User: The target is an acyl carrier protein from Enterobacterales: MDFNGILALLTDIGIPEEVLGDADGSWHLRSDLALSSAETVALQAQLQPLVGGPVSLWGGQDFTLDDLVALVNGTEKAGVS

The starting binder is a nanobody: QVQLVQSGGGLVQAGGSLRLSCAASVRAFRFLNLGWYRQAPGKQRELVADIDTYDRTNYADSGKGRFTISRDNAKNTVYLQMNRLKPEDTAVYYCHAQPFYSDGPEAWGQGTQVTVSS

Folding the sequences together gives this model.
């Protein structure tokens, strides 16, 4: 799955294509896209079958869109804490 | 975690002017509905003015004709220009932001005191 695939997931959870048209891989979920708690939960649910395991977007780390691409492509298979 | 940092405010004599500023550190700023609220001692917080993502504005009757809200998307900043200030305008003023596409976390500035003396 590439960057455009991540954008499609965000569209599916309700983020308008207009907003995503400004975005690139460096944008953060919270500090740039201002995702709500409900949107974060929806995104986790969309990512879980793609990752093949539990996904947590909560906590101190504000993930970028590039981070999500890496997560889905399996470059972070270890480190489930 | 949209953060809103306010500036402006202070003490001014009746008839004077102040300009309030509120800066956000979010790249989706142009998609925020923005507003200014105020709260006087012993009163509920009330809307003063808002501006949407199409630059459409609304004003409360108390400031209509004297107050102007504007946004500068290049600077990620929303402004409230307050002219012909009255003692009744004395309050803590708060800026407010919410993405038009989400009913998620709204953001509030820290508040700034405006005091209008006669």
């Amino acid at each position: 799955m590439d960057f455009n695939g991540i954008l499609a997931l965000l569209t599916d959870i309700g983020i308008p294509e207009e907003v995503l048209g400004d975005a690139d891989g460096s944008w953060h979920l919270r500090s740039d896209l201002a995702l709500s708690s409900a949107e974060t939960v929806a995104l986790q649910a969309q990512l879980q079958p793609l990752v093949g395991g539990p996904v947590s977007l909560w906590g101190g780390q504000d993930f970028t869109l590039d981070d999500l691409v890496a997560l889905v492509n399996g470059t972070e298979k270890a480190g489930v804490s | 975690q949209v953060q809103l940092v306010q500036s402006g405010g202070g003490l001014v004599q009746a008839g004077g002017s102040l300009r309030l500023s509120c800066a956000a550190s979010v790249r989706a700023f142009r998609f925020l509905n923005l507003g200014w609220y105020r709260q006087a001692p012993g009163k509920q917080r009330e809307l003063v003015a808002d501006i949407d993502t199409y630059d459409r504005t609304n004003y409360a009757d108390s400031g209509k004709g004297r107050f102007t809200i504007s946004r500068d998307n290049a600077k990620n900043t929303v402004y409230l220009q307050m002219n012909r200030l009255k003692p009744e305008d004395t309050a803590v003023y708060y800026c407010h932001a919410q993405p038009f596409y989400s009913d998620g976390p709204e953001a509030w500035g820290q508040g700034t005191q405006v005091t209008v003396s006669s």

Where do they meet?

Advisor: All structures and binding changes here are a model's predictions, not experimental observations. Numbering is sequential along each chain, without an antibody scheme. The binder's CDR1 lies against target Glu18, Val19, Asp22, Ser26, Trp27 and Asp32. Its CDR3 covers the target's hydrophobic Ile15, Pro16 and Val19 and reaches Leu33, Ser36 and Glu39.

User: What do Y101R and S102Y do in CDR3?

Advisor: Together they are predicted to weaken binding. Binder Tyr101 rests on target Ile15, Pro16 and Val19 and hydrogen-bonds to the Leu33 backbone, while binder Ser102 hydrogen-bonds to target Glu39. The variant has no reliable pose, but arginine may suit that greasy patch poorly.

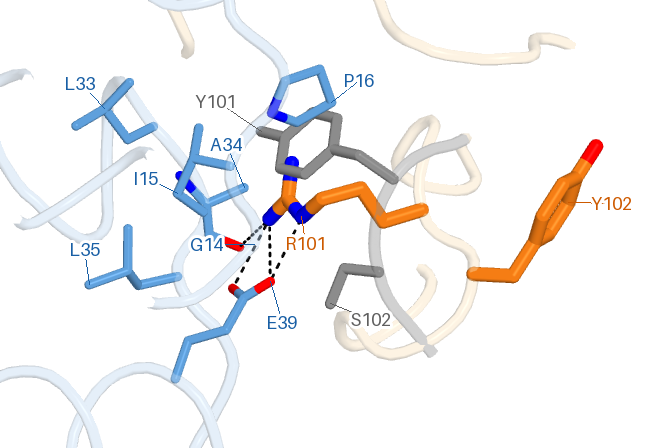
Y101R and S102Y near target Ile15, Pro16 and Glu39, with old side chains gray, new ones orange and target residues blue. These views use one predicted model apiece and draw its polar contacts as dashes; only those that persist from model to model count as bonds in the text.

User: And R27M with S102E?

Advisor: This variant ranks worse, and its placement is uncertain. Methionine cannot keep binder Arg27's salt bridge to target Asp32 or its side-chain hydrogen bonding to Ser26. The new glutamate might also repel target Glu39.

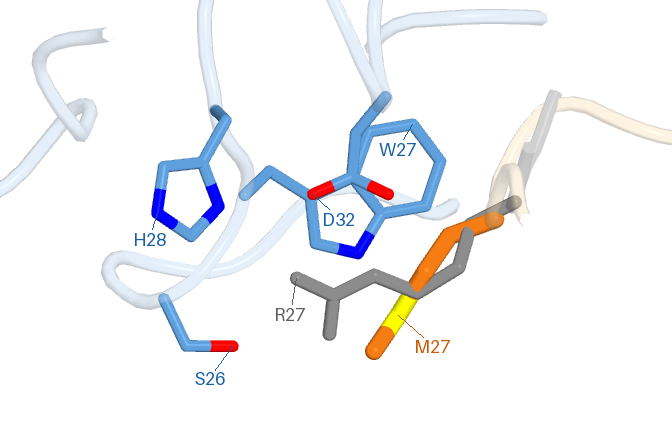
R27M beside target Ser26, Trp27 and Asp32.

User: What about A28E and Y101F?

Advisor: They are expected to reduce affinity. Binder Ala28 sits against target Trp27 and bonds backbone to backbone with Asp32, an awkward place for another acid. Phenylalanine lacks binder Tyr101's hydroxyl. With no dependable pose, both explanations are tentative.

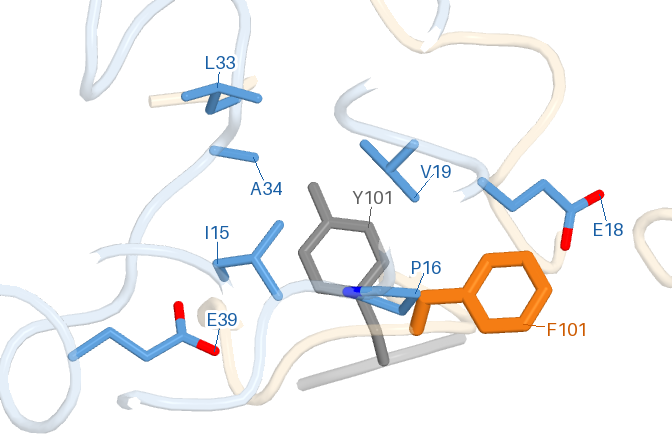
Y101F, laid onto the earlier design's pose, near target Ile15, Pro16, Val19 and Leu33.

User: How do R27K and Y101W fare?

Advisor: The pair is predicted to strengthen binding and becomes the current lead. Binder Lys27 loses the salt bridge but keeps contact with target Ser26, Trp27 and Asp32. Binder Trp101 still covers target Ile15, Pro16 and Val19, trading the hydrogen bond to Leu33 for one to Glu39. Binder Phe100 also gains contact with target Glu18. The indole plausibly suits a hydrophobic patch with an acidic edge, though neither substitution is isolated.

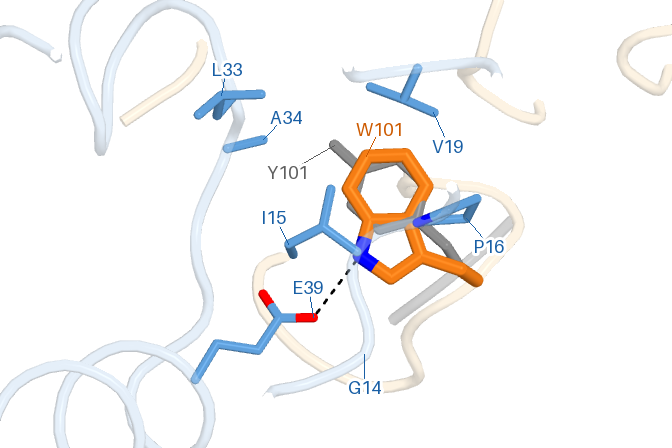
Y101W among target Ile15, Pro16, Val19 and Glu39.

User: What happens with G104L?

Advisor: It ranks about the same, so the current lead stays. Glycine and leucine both only graze target Ser36, suggesting the added side chain finds little to grip.

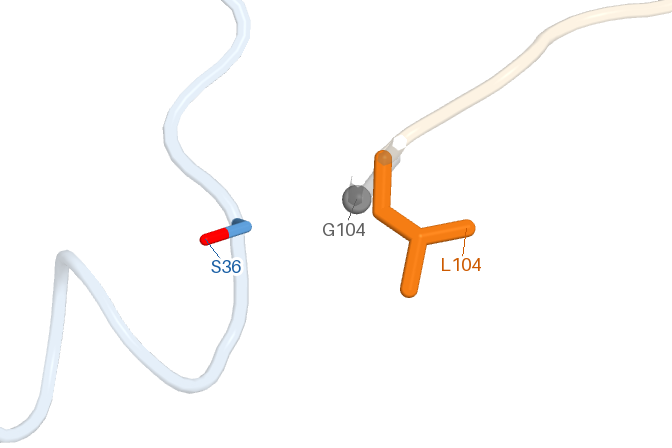
G104L near target Ser36.

User: And K27T with R30Y?

Advisor: These are expected to reduce affinity sharply, and no clear pose emerges. Tyrosine cannot form binder Arg30's salt bridge with target Asp22, and threonine may be too short to lie along target Trp27 as binder Lys27 does.

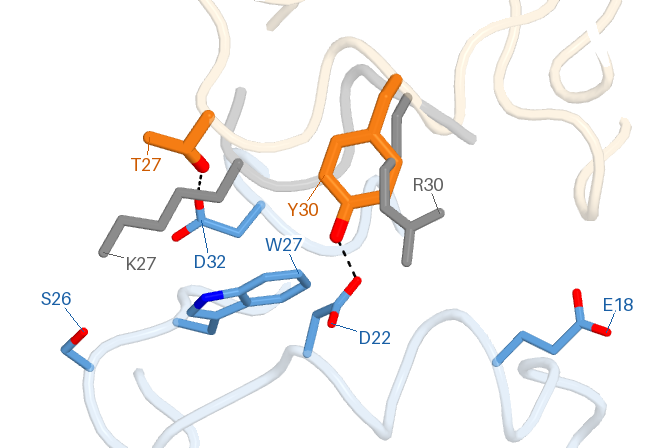
K27T and R30Y near target Asp22, Ser26, Trp27 and Asp32.

User: What does P99W do?

Advisor: It ranks far worse. Binder Pro99 just brushes target Ala34, and the variant cannot be placed reliably. Proline may shape CDR3, or a large ring may not fit.

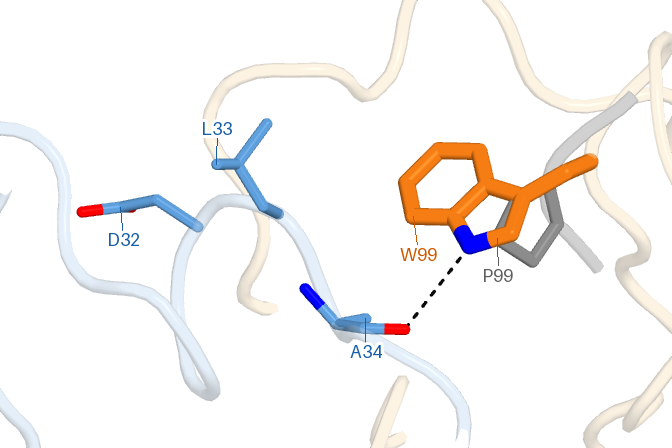
P99W near target Asp32, Leu33 and Ala34.

User: How about V26H in CDR1?

Advisor: Binding is predicted to weaken. Binder Val26 rests against target Asp32, where the larger histidine may be crowded, although its position is unresolved.

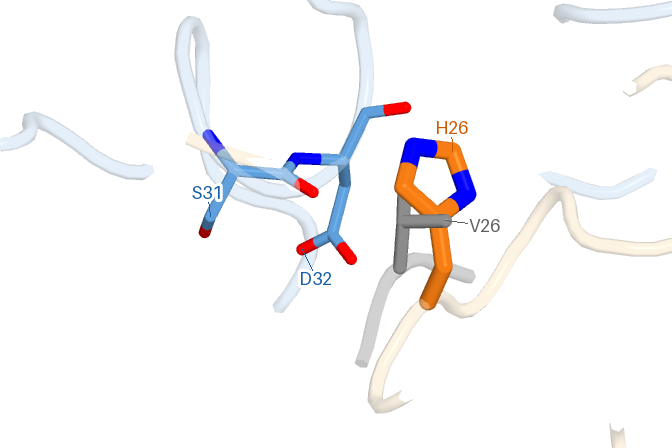
V26H beside target Ser31 and Asp32.

User: What comes of A28Q with W101Y?

Advisor: A large drop in affinity is expected, with no trustworthy pose. Returning to tyrosine may forfeit binder Trp101's hydrogen bond to target Glu39, while glutamine could crowd target Trp27 where binder Ala28 fits.

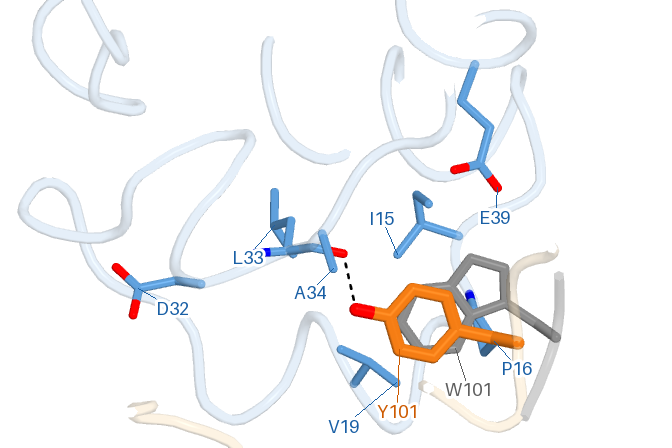
W101Y near target Ile15, Pro16, Val19 and Glu39.

User: And F100L?

Advisor: This substitution is predicted to weaken binding greatly. Binder Phe100 lies across target Pro16, Glu18 and Val19. Leucine's arrangement is uncertain, but it is also hydrophobic, so the flat, broad ring probably matters.

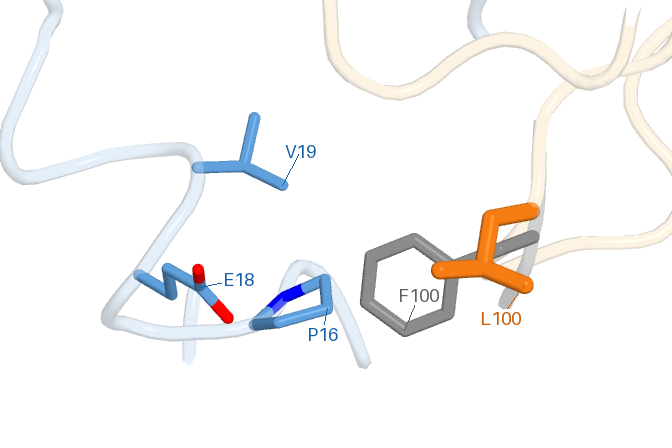
F100L beside target Pro16, Glu18 and Val19.

User: What about K27F and P105N?

Advisor: The variant ranks worse and lacks a convincing pose. Phenylalanine cannot make binder Lys27's hydrogen bond to target Ser26, and asparagine may not reproduce binder Pro105's fit against target Ala34, Leu35 and Ser36.

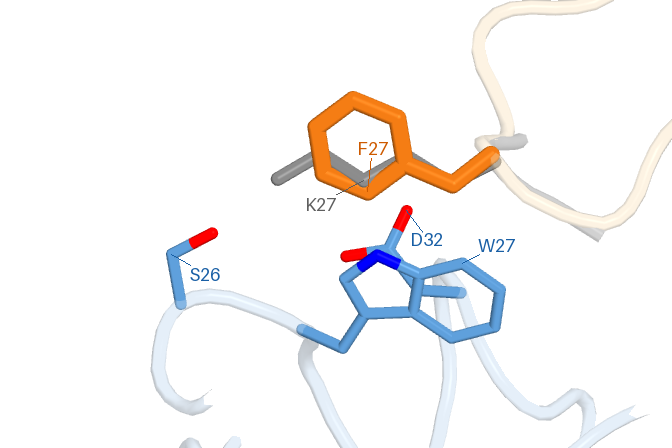
K27F near target Ser26, Trp27 and Asp32.

User: How does W101V do?

Advisor: It is expected to reduce affinity substantially. The docking is unclear, but valine seems too small to span target Ile15, Pro16 and Val19, and its side chain cannot hydrogen-bond to Glu39.

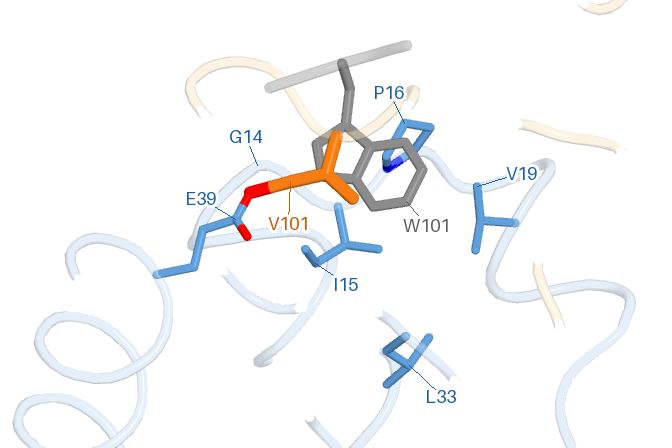
W101V near target Ile15, Pro16, Val19 and Glu39.

User: And F100Y with P105S?

Advisor: They are expected to enhance affinity, giving a new current lead. Binder Tyr100 keeps its ring on target Pro16 and Glu18, leaves Val19 and adds a hydrogen bond to Glu18. Binder Ser105 gives up proline's packing on target Ala34 and Leu35, stays against Ser36 and hydrogen-bonds to the Ala34 backbone. Either new bond could contribute.

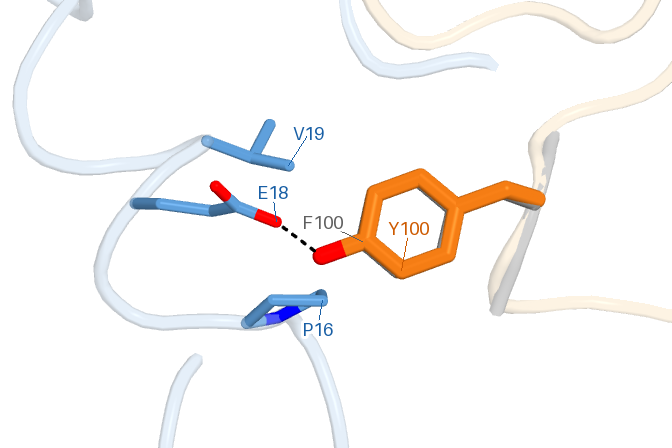
F100Y beside target Pro16, Glu18 and Val19.

User: What do K27M and S105Y do?

Advisor: They rank worse. Binder Met27 keeps lysine's contacts with target Trp27 and Asp32 but loses the hydrogen bond to Ser26. Binder Tyr105 leans on target Ala34 and Ser36 without serine's bond to the backbone. Packing alone apparently does not replace those polar contacts.

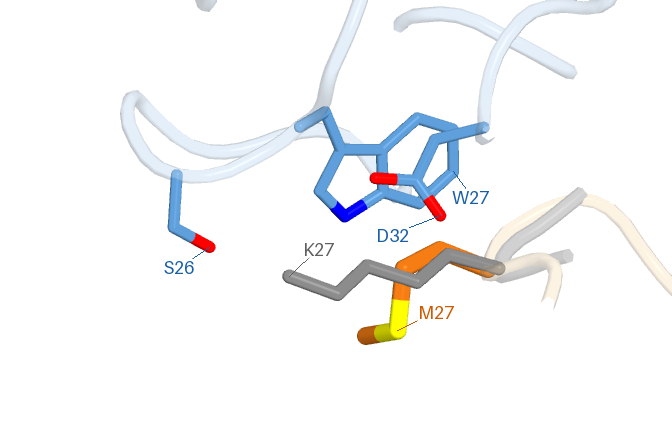
K27M near target Ser26, Trp27 and Asp32.

User: How about F31Y and W101F?

Advisor: Together they are predicted to weaken binding markedly. Binder Tyr31 retains packing on target Glu18, Val19 and Asp22, adding hydrogen bonds to Asp22 and the Glu18 backbone. Binder Phe101 still covers the hydrophobic patch but loses target Glu39. That loss, or the cost of stripping water from the new hydroxyl, may outweigh the added bonds.

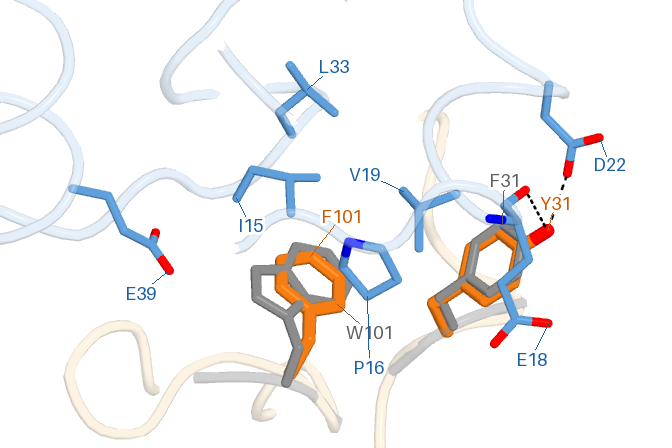
W101F and F31Y near target Pro16, Glu18, Val19, Asp22 and Glu39.

User: And P99F?

Advisor: It ranks much worse. Binder Phe99 presses more fully on target Ala34 than proline does, and binder Tyr100 reaches target Val19. However, binder Val2 loses target Ala34, Val26 leaves target Asp32, and Ala28 loses its backbone bond to that aspartate. The ring seems to displace its neighbors.

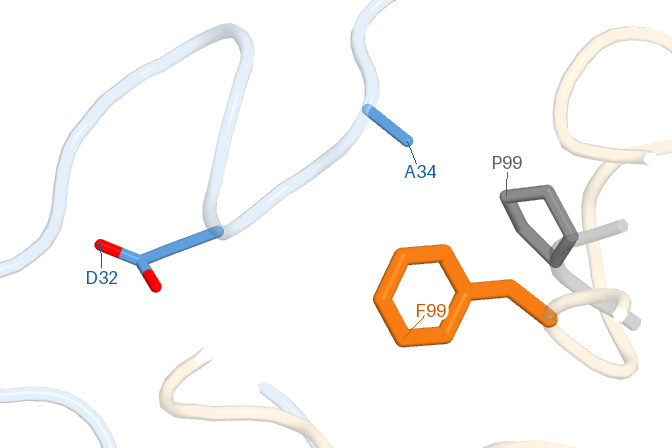
P99F beside target Asp32 and Ala34.

User: What does V26A do?

Advisor: It is predicted to strengthen binding and becomes the current lead. Valine packs against target Asp32, whereas alanine only skims Ser31 and Asp32, and binder Ser105 gains packing on target Ala34. Less bulk may let the loops settle closer, consistent with histidine ranking worse here.

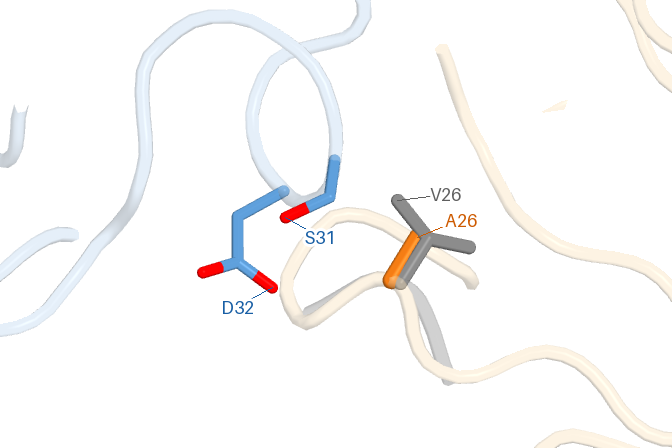
V26A near target Ser31 and Asp32.

User: Which design is best overall, and what does this target want?

Advisor: The best carries V26A, R27K, F100Y, Y101W and P105S. It ranks far better than the start and has a confidently predicted interface: QVQLVQSGGGLVQAGGSLRLSCAASAKAFRFLNLGWYRQAPGKQRELVADIDTYDRTNYADSGKGRFTISRDNAKNTVYLQMNRLKPEDTAVYYCHAQPYWSDGSEAWGQGTQVTVSS

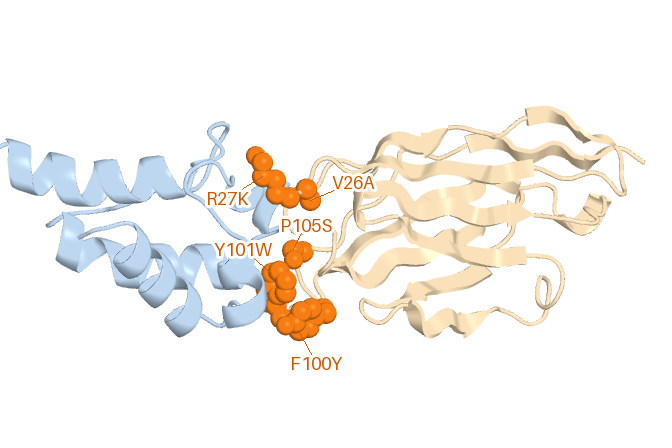
The whole final complex, with the target pale blue, the binder pale orange and side chains that differ from the start as orange spheres.

In the binder's CDR3, the predictions favor aromatic rings that also donate hydrogen bonds: Trp101 over target Ile15, Pro16 and Val19, reaching Glu39, and Tyr100 against target Pro16 and Glu18. Binder Pro99 and the small, polar Ser105 suit the surface around target Ala34.

In CDR1, they favor small Ala26 and Ala28 near target Asp32, a long Lys27 along target Trp27, a positive Arg30 opposite target Asp22, and Phe31 on target Glu18, Val19 and Asp22. The preferences at binder positions 27, 28, 30, 31 and 105, and for tyrosine at 100, rest on paired substitutions and are less certain.

The predictions argue against bulky rings at binder positions 26 and 99, smaller aliphatic side chains at 100 and 101, and any added contact that costs CDR1 its hold on target Asp32.